# Designing a nanobody against a DUF488 protein

The target is a DUF488 domain-containing protein from Bacillales, and the sequence here may cover just one domain. The site is a stretch of strand surface bordered by helices and loops, mixing hydrophobic and charged side chains.

Target sequence: MELYTTGYEGELIDQWVEKLRDAGVTVLVDIRERAISRKKGFSKTALRNQLEANDISYLHYRDLGSPSEIRKKLMRDKDYISFFEQYNQHLNDQEEKLRELATILEHEKACLMCFEKNHRQCHRSAVVERLEKIYPGEVRVEHL

Starting nanobody (VHH): EVQLVESGGGLVQAGGSLRLSCVASGITLSRTLLAWYRQPPGNERDWVATISRRRIGYADSVKGRFTVSRDNAKNTLYLQMNSLEPEDTATYYCWDAQSRIWGQGTLVTVSS

In silico complex, binder last:
């Protein structure tokens, strides 16, 4: 299974979509709890329209988003250890969603999307690790 | 609300053909990724075919025998199944990636 991840922090929509195309991504998986952004082009409807115009399907897996209470706590205290501990507890309830995503990955080049430029500061890295635990030796990951 | 309703399943002899339909409401087929899956008795759900705006894909086990297509005027996805084998016996499901909604399934039984 090939899996890509990316953030959009500091990026413009046109260049960001071109990056996805150049990587051969066929499905974008939005794992934001809320698919809303002040950055032009990155709210759900605008994003879906631009991706679909470039033959990239858009999916929103809000259940894989970081819950806003733990995200707000992180903004106050910058405690990434606590954040990932709490997010991984959230993921314990999401195995069905993760297995559904893995089914898509068998046949599509998917890219997980959230905001942060650094994947180590984003819940997308925890999703990758959990998929690797569920499917050992089967997931190849590239952070764009 | 998105609904997907499969039909066209039944009992057929090996070597026969069936055409499955999936009627969609609440989505526009030309704008979403749709897939057929099947679940053989006592087994996990397997991918069969995918259709999107410009891409079509098939599982190796059905390539050359099955054809996925759509009729945008009827908002309907089809699976034409030819040269059916007993191993094709399963409940067939249609799935919409945008809404993540499954249909209820339609049973196909292939007898020898």
């Amino acid at each position: 299974m090939e899996l890509y991840t990316t953030g959009y922090e500091g990026e413009l929509i046109d260049q960001w979509v071109e990056k996805l195309r150049d990587a051969g991504v066929t499905v974008l998986v939005d794992i934001r709890e809320r698919a809303i952004s002040r950055k032009k082009g990155f709210s759900k409807t605008a994003l879906r329209n631009q991706l679909e115009a470039n033959d990239i399907s858009y999916l929103h897996y809000r259940d894989l988003g970081s819950p806003s209470e733990i995200r707000k706590k992180l903004m106050r205290d910058k405690d990434y250890i606590s954040f990932f501990e709490q997010y991984n507890q959230h993921l314990n309830d999401q195995e069905e969603k993760l297995r559904e995503l893995a089914t898509i990955l068998e046949h599509e080049k998917a890219c997980l999307m959230c905001f942060e430029k650094n994947h180590r500061q984003c819940h997308r890295s925890a999703v990758v690790e959990r998929l690797e635990k569920i499917y050992p030796g089967e997931v190849r990951v590239e952070h764009l | 609300e998105v609904q997907l309703v499969e039909s066209g399943g039944g009992l057929v002899q090996a070597g026969g053909s069936l055409r499955l339909s999936c009627v969609a409401s609440g989505i526009t087929l030309s704008r979403t990724l749709l897939a057929w899956y099947r679940q053989p008795p006592g087994n996990e759900r397997d991918w069969v075919a995918t259709i999107s705006r410009r891409r079509i894909g098939y599982a190796d086990s059905v390539k050359g025998r099955f054809t996925v297509s759509r009729d945008n005027a009827k908002n309907t996805l089809y699976l034409q199944m030819n040269s059916l084998e007993p191993e094709d016996t399963a409940t067939y499901y249609c799935w919409d990636a945008q809404s993540r909604i499954w249909g209820q399934g339609t049973l196909v039984t292939v007898s020898s």

Every structure and binding effect below is computed, not measured. Numbering runs sequentially along each chain, without an antibody scheme. Mutations are always in the nanobody, and each variant is made from and compared with the working design, the best so far.

1. What does Q98N do in CDR3? Result: computed binding goes up. The binder's Gln98 only grazes target Arg48 and Leu59, while Asn98 rests against Leu59, suggesting that the shorter amide fits better. Binder Thr50 also settles against target His107. This becomes the working design.

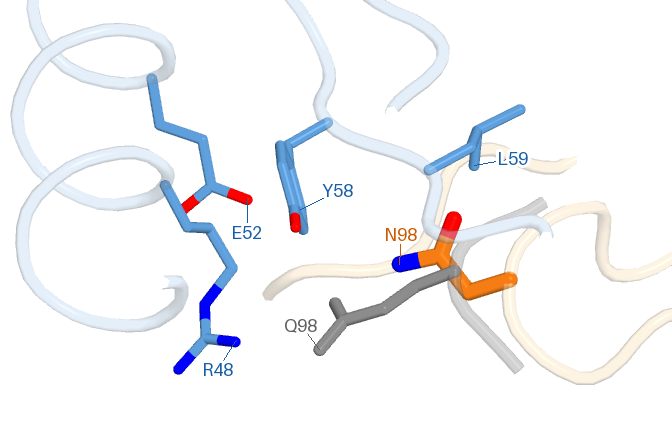
Q98N near target Arg48, Glu52, Tyr58 and Leu59, with the old side chain gray, the new one orange and target residues blue. Dashes in these pictures mark polar contacts in a single prediction; only those that persist from model to model count as bonds in the text.

2. How does R54T fare in CDR2? Result: computed binding holds about level. The binder's Arg54 hardly reaches target Asp55, whereas threonine lies against it and forms a hydrogen bond. The new bond brings no clear gain, and the working design stays.

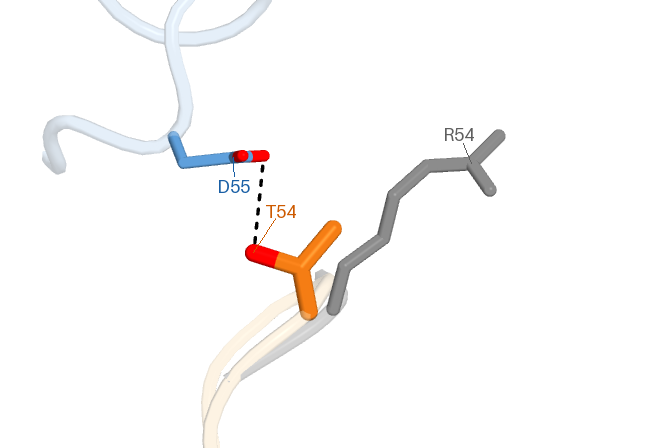
R54T beside target Asp55.

3. What happens with A97L in CDR3? Result: it is predicted to be very harmful. The binder's Ala97 sits against target Leu59, a chemically reasonable neighbor for leucine, yet the variant has no reliable binding pose. The contacts do not explain why, and alanine stays.

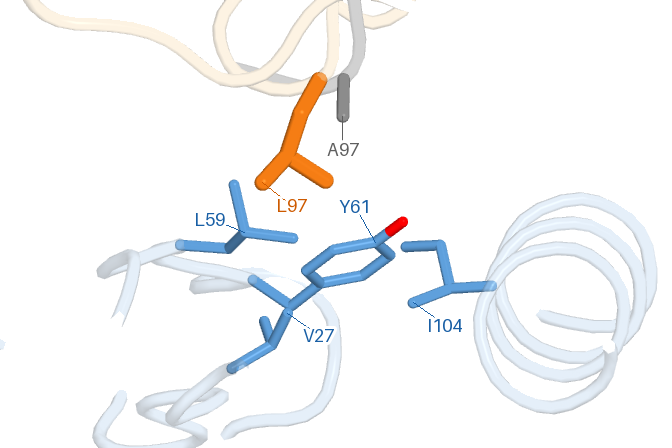
A97L laid onto the earlier pose, near target Val27, Leu59, Tyr61 and Ile104.

4. What about R31Q+L33Y+T50I+A97K, across all three CDRs? Result: computed binding falls sharply, and the set is dropped. The model cannot place this variant with confidence. Isoleucine lacks the hydroxyl that bonds binder Thr50 to target His107, and lysine puts a charge by target Leu59, but no single mutation can be blamed.

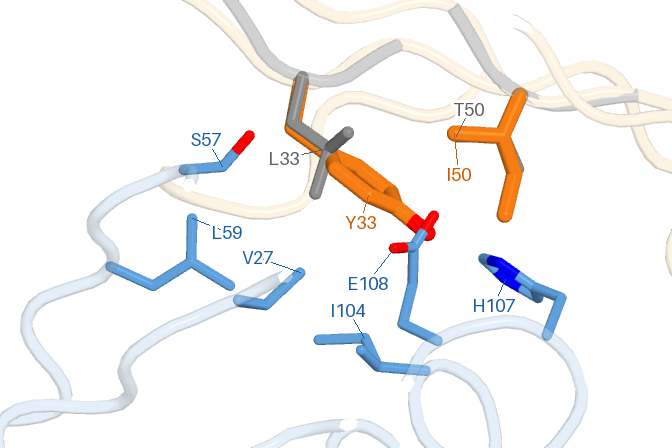
L33Y and T50I laid onto the earlier pose, near target Val27, Ser57, Leu59, Ile104, His107 and Glu108.

5. How does R31F+S52A+R54H, in CDR1 and CDR2, compare? Result: it is predicted to be harmless, but is not adopted. Binder Phe31 removes a like-charge pairing with target Arg48 without finding a steady partner. Binder His54 leans on target Asp55, and Ala52 skims target Ser57 as serine does. Contacts with target His107 and Leu59 loosen, so gains and losses may cancel.

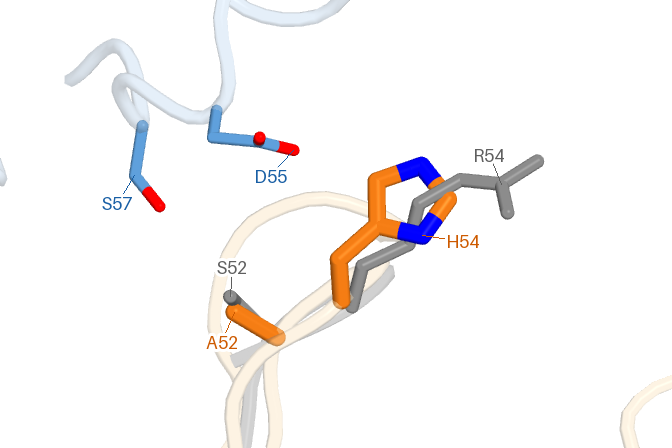
R54H and S52A near target Asp55 and Ser57.

6. What comes of T50N+R55K+N98D+R100M, in CDR2 and CDR3? Result: computed binding goes far down, with no dependable pose. In the working design, which stays, binder Arg55 forms a salt bridge with target Glu108, and binder Arg100 with target Asp63 and Glu100. Replacing both while adding an acid may suit these acidic partners poorly.

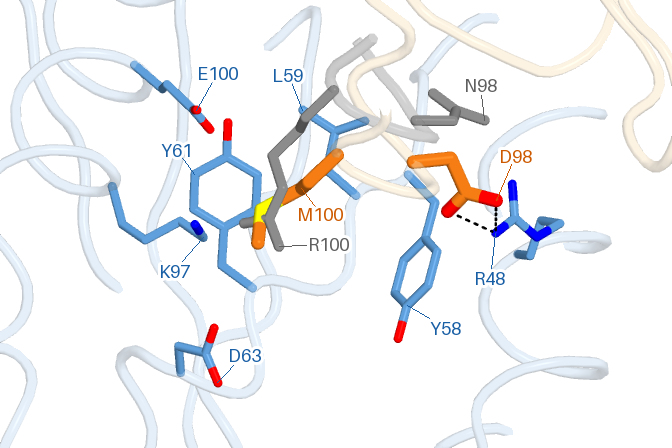
R100M and N98D near target Arg48, Leu59, Tyr61, Asp63 and Glu100.

7. And R31H+R55D+A97E+R100Y, spanning the three CDRs? Result: the combination is predicted to be severely harmful and is discarded. No convincing complex emerges. In the old pose, binder Asp55 would face the like charge of target Glu108, and binder Glu97 would meet the target's hydrophobic Leu59. Either could contribute.

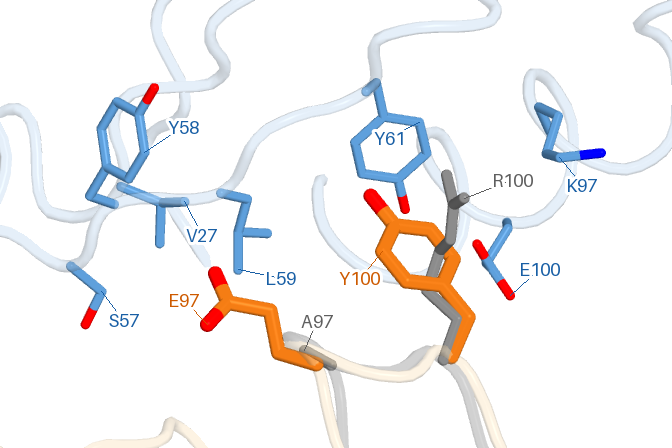
R100Y and A97E laid onto the earlier pose, near target Val27, Leu59, Tyr61, Lys97 and Glu100.

8. Where does L33F+T50N+R100T, one mutation per CDR, land? Result: computed binding drops steeply, so the working design stands. The binder's original side chains meet target Ser57, His107 and the Tyr61 patch, respectively. With the variant's placement uncertain, their separate roles cannot be untangled.

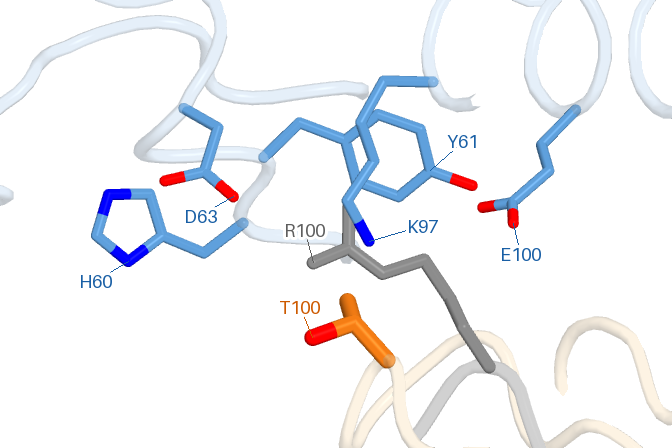
R100T near target His60, Tyr61, Asp63, Lys97 and Glu100.

9. What does T50S do in CDR2? Result: computed binding goes down, and threonine stays. Binder Thr50 nestles against target His107 and hydrogen-bonds to it, while serine only brushes His107 and Glu108. Threonine's methyl group probably helps fill the space. Binder Asn98 also loses its hold on target Leu59.

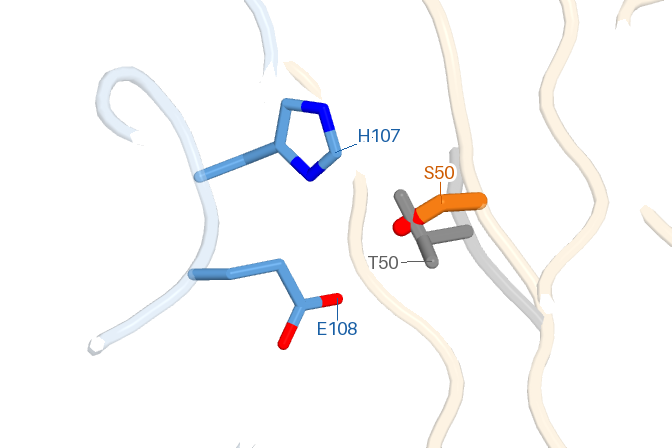
T50S beside target His107 and Glu108.

10. How does R100F play out in CDR3? Result: it is predicted to be harmful and is set aside. Like arginine, the binder's phenylalanine lies against target Tyr61, Lys97 and Glu100, but it cannot form the salt bridges to Asp63 and Glu100. Binder Tyr37 also loses its hydrogen bond to target His107. Nonpolar contact alone seems insufficient here.

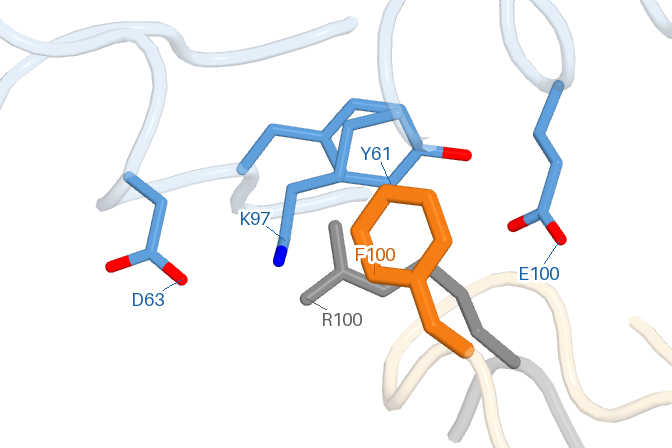
R100F among target Tyr61, Asp63, Lys97 and Glu100.

11. What is the effect of S52A+S99D+R100H, in CDR2 and CDR3? Result: computed binding rises, making this the working design. Binder His100 gives up arginine's salt bridges but stays against target Tyr61 and Lys97, and hydrogen-bonds to target Glu100 and the His60 backbone. Binder Arg31 gains a backbone hydrogen bond to target Arg48. Binder Ala52 makes little contact and Asp99 nothing steady, so the polar ring is a plausible source of the gain, though it is not tested alone.

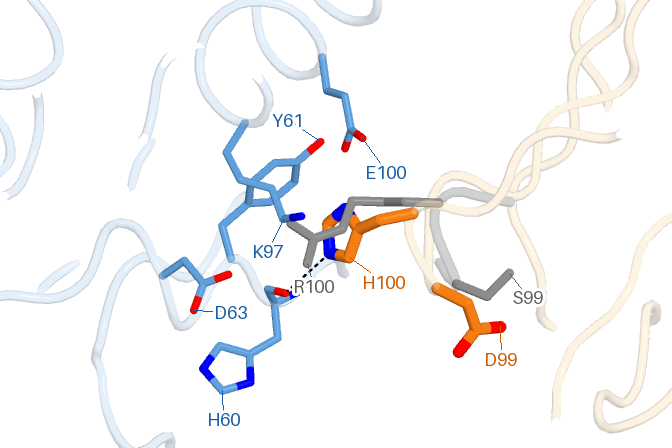
R100H and S99D near target His60, Tyr61, Asp63, Lys97 and Glu100.

12. What follows from A52R in CDR2? Result: computed binding declines, and alanine stays. Binder Ala52 scarcely meets target Ser57, while arginine reaches the backbones of target Thr26 and Asp55 with hydrogen bonds. However, binder Arg31 loses its bonds to target Arg48 and Asn49. The long side chain may gain locally by shifting the rest of the interface.

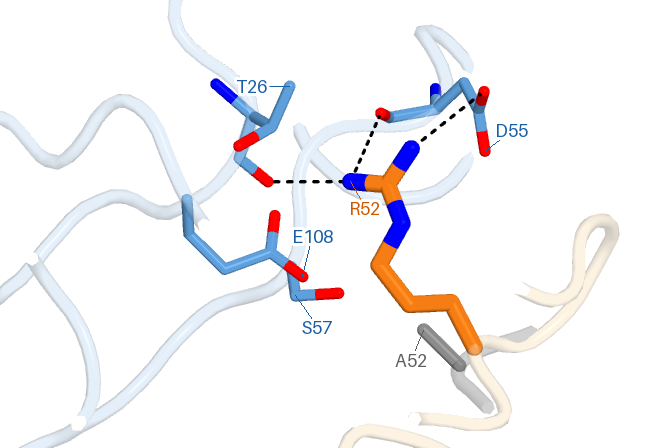
A52R near target Thr26, Asp55, Ser57 and Glu108.

13. What about L33Q+R54Y+R55P+H100Y, across the CDRs? Result: it is predicted to be strongly harmful and is not kept. The model finds no trustworthy pose. The set removes the binder arginines that pair with target Asp55 and Glu108 and replaces the histidine bonded to target His60. Proline may also distort CDR2.

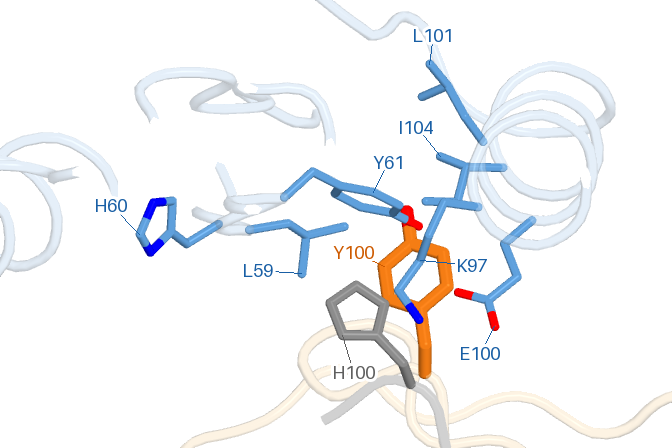
H100Y laid onto the earlier pose, near target Leu59, His60, Tyr61, Lys97 and Glu100.

14. How does R54T behave in the current working design? Result: computed binding is essentially unchanged. Binder Arg54 now has a salt bridge with target Asp55, which threonine trades for a hydrogen bond. Either polar contact appears adequate, and arginine remains.

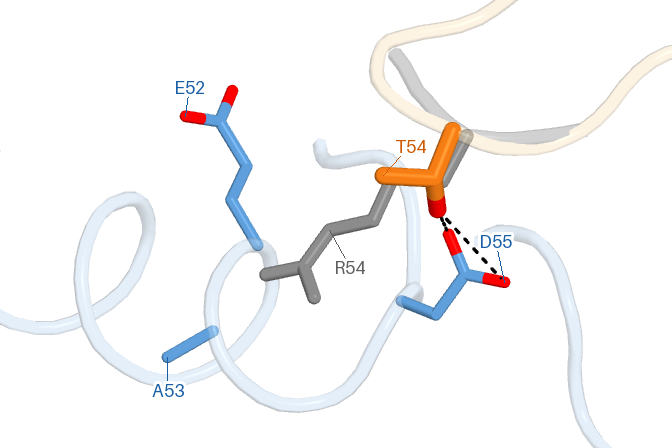
R54T near target Glu52, Ala53 and Asp55.

15. What does G57K do in CDR2? Result: it is predicted to be harmless, with no gain to carry forward. Binder Gly57 has no lasting contact, whereas lysine hydrogen-bonds to the backbone of target His107. That may be offset as binder Tyr37 and Thr50 lose their bonds to His107, and binder Arg55 its bond to target Thr26.

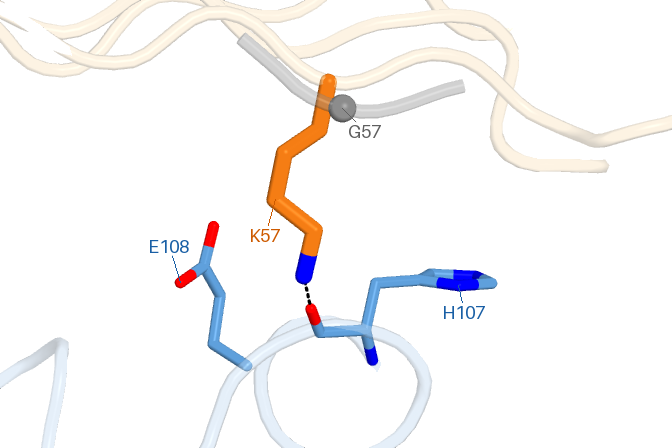
G57K near target His107 and Glu108.

16. How does L29I+T32D+L33M+A97L, in CDR1 and CDR3, fare? Result: computed binding goes up, and this becomes the working design. Binder Asp32 forms a salt bridge with target Arg48, where threonine had no steady partner. Flexible Met33 fits against target Val27, Leu59 and Glu108, where leucine only skimmed Val27 and Ser57. Binder Leu97 extends alanine's contact with target Leu59 to Ile104, while position 29 remains uninvolved. Binder Thr50 and His100 lose their hydrogen bonds to target His107 and Glu100, respectively. No mutation can claim the credit, and since A97L was very harmful alone in variant 3, its effect seems to depend on its surroundings.

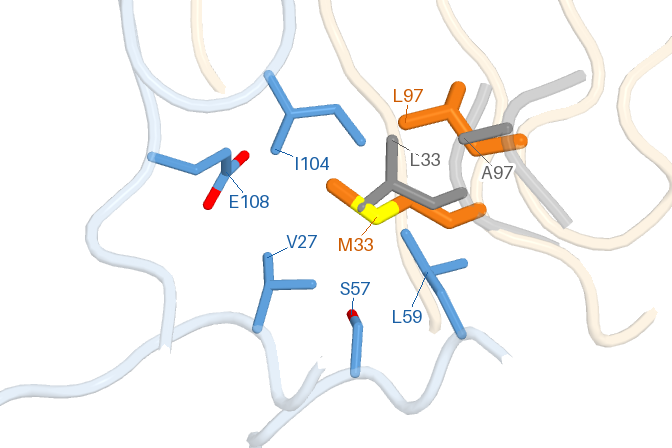
L33M and A97L near target Val27, Ser57, Leu59, Ile104 and Glu108.

17. What happens with T50W in CDR2? Result: it is predicted to be harmful, so threonine stays. Binder Thr50 by now touches target His107 and Glu108 only lightly, and tryptophan presses against Ile104 and His107. But binder Tyr37 loses its bond to His107 and binder Trp95 its contact with Ile104, suggesting that the large ring crowds its neighbors.

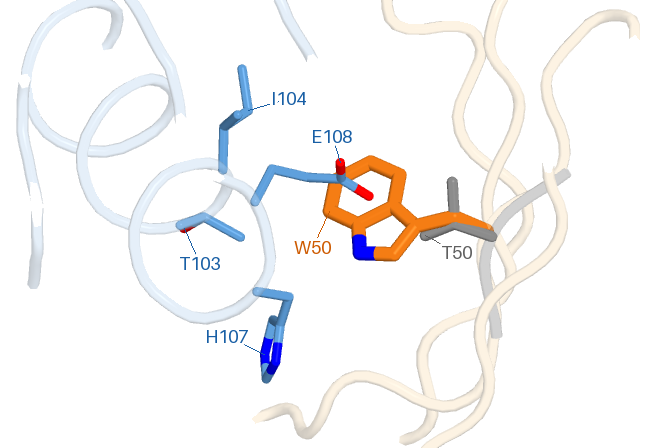
T50W near target Thr103, Ile104, His107 and Glu108.

18. What does R55I do in CDR2? Result: computed binding plunges, and arginine is retained. Binder Arg55 forms a salt bridge with target Glu108 and hydrogen-bonds to target Ser57 and the Thr26 backbone. Short, nonpolar isoleucine only grazes target Thr26 and Asp55. Losing that network is the likely cause, and a restored bond from binder His100 to target Glu100 does not compensate.

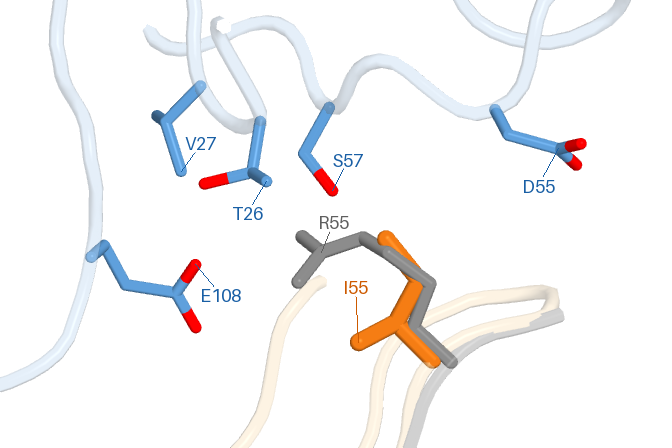
R55I near target Thr26, Val27, Asp55, Ser57 and Glu108.

The best design overall is variant 16, carrying L29I+T32D+L33M+S52A+A97L+Q98N+S99D+R100H. Its computed binding is far above the start's, and its interface is predicted with confidence.

Final nanobody: EVQLVESGGGLVQAGGSLRLSCVASGITISRDMLAWYRQPPGNERDWVATIARRRIGYADSVKGRFTVSRDNAKNTLYLQMNSLEPEDTATYYCWDLNDHIWGQGTLVTVSS

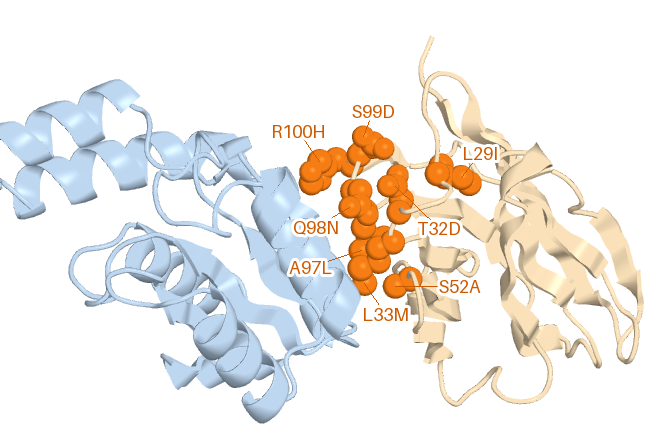
The final complex, with the target pale blue, the binder pale orange and side chains that differ from the start as orange spheres.

For this target, the predictions favor a hydrophobic center with polar anchors around it. Binder Met33, Trp95 and Leu97 cover target Val27, Leu59 and Ile104, though Leu97 is supported only alongside its accompanying mutations. Framework Tyr37 and Trp47 meet target His107. The clearest anchor is binder Arg55, whose long, positive side chain reaches target Glu108, Ser57 and Thr26.

Elsewhere on the binder, the predictions favor a short amide at 98 by target Leu59 and threonine at 50. The best combinations also put a polar ring at 100 by target His60 and Tyr61, and an acid at 32 facing target Arg48, with binder Arg31 bonding to target Asn49 and Glu52. Binder position 54 accepts several polar side chains. The predictions argue against losing arginine at 55, phenylalanine at 100, serine or tryptophan at 50, and arginine at 52, and they give little reward to new contacts that displace existing ones.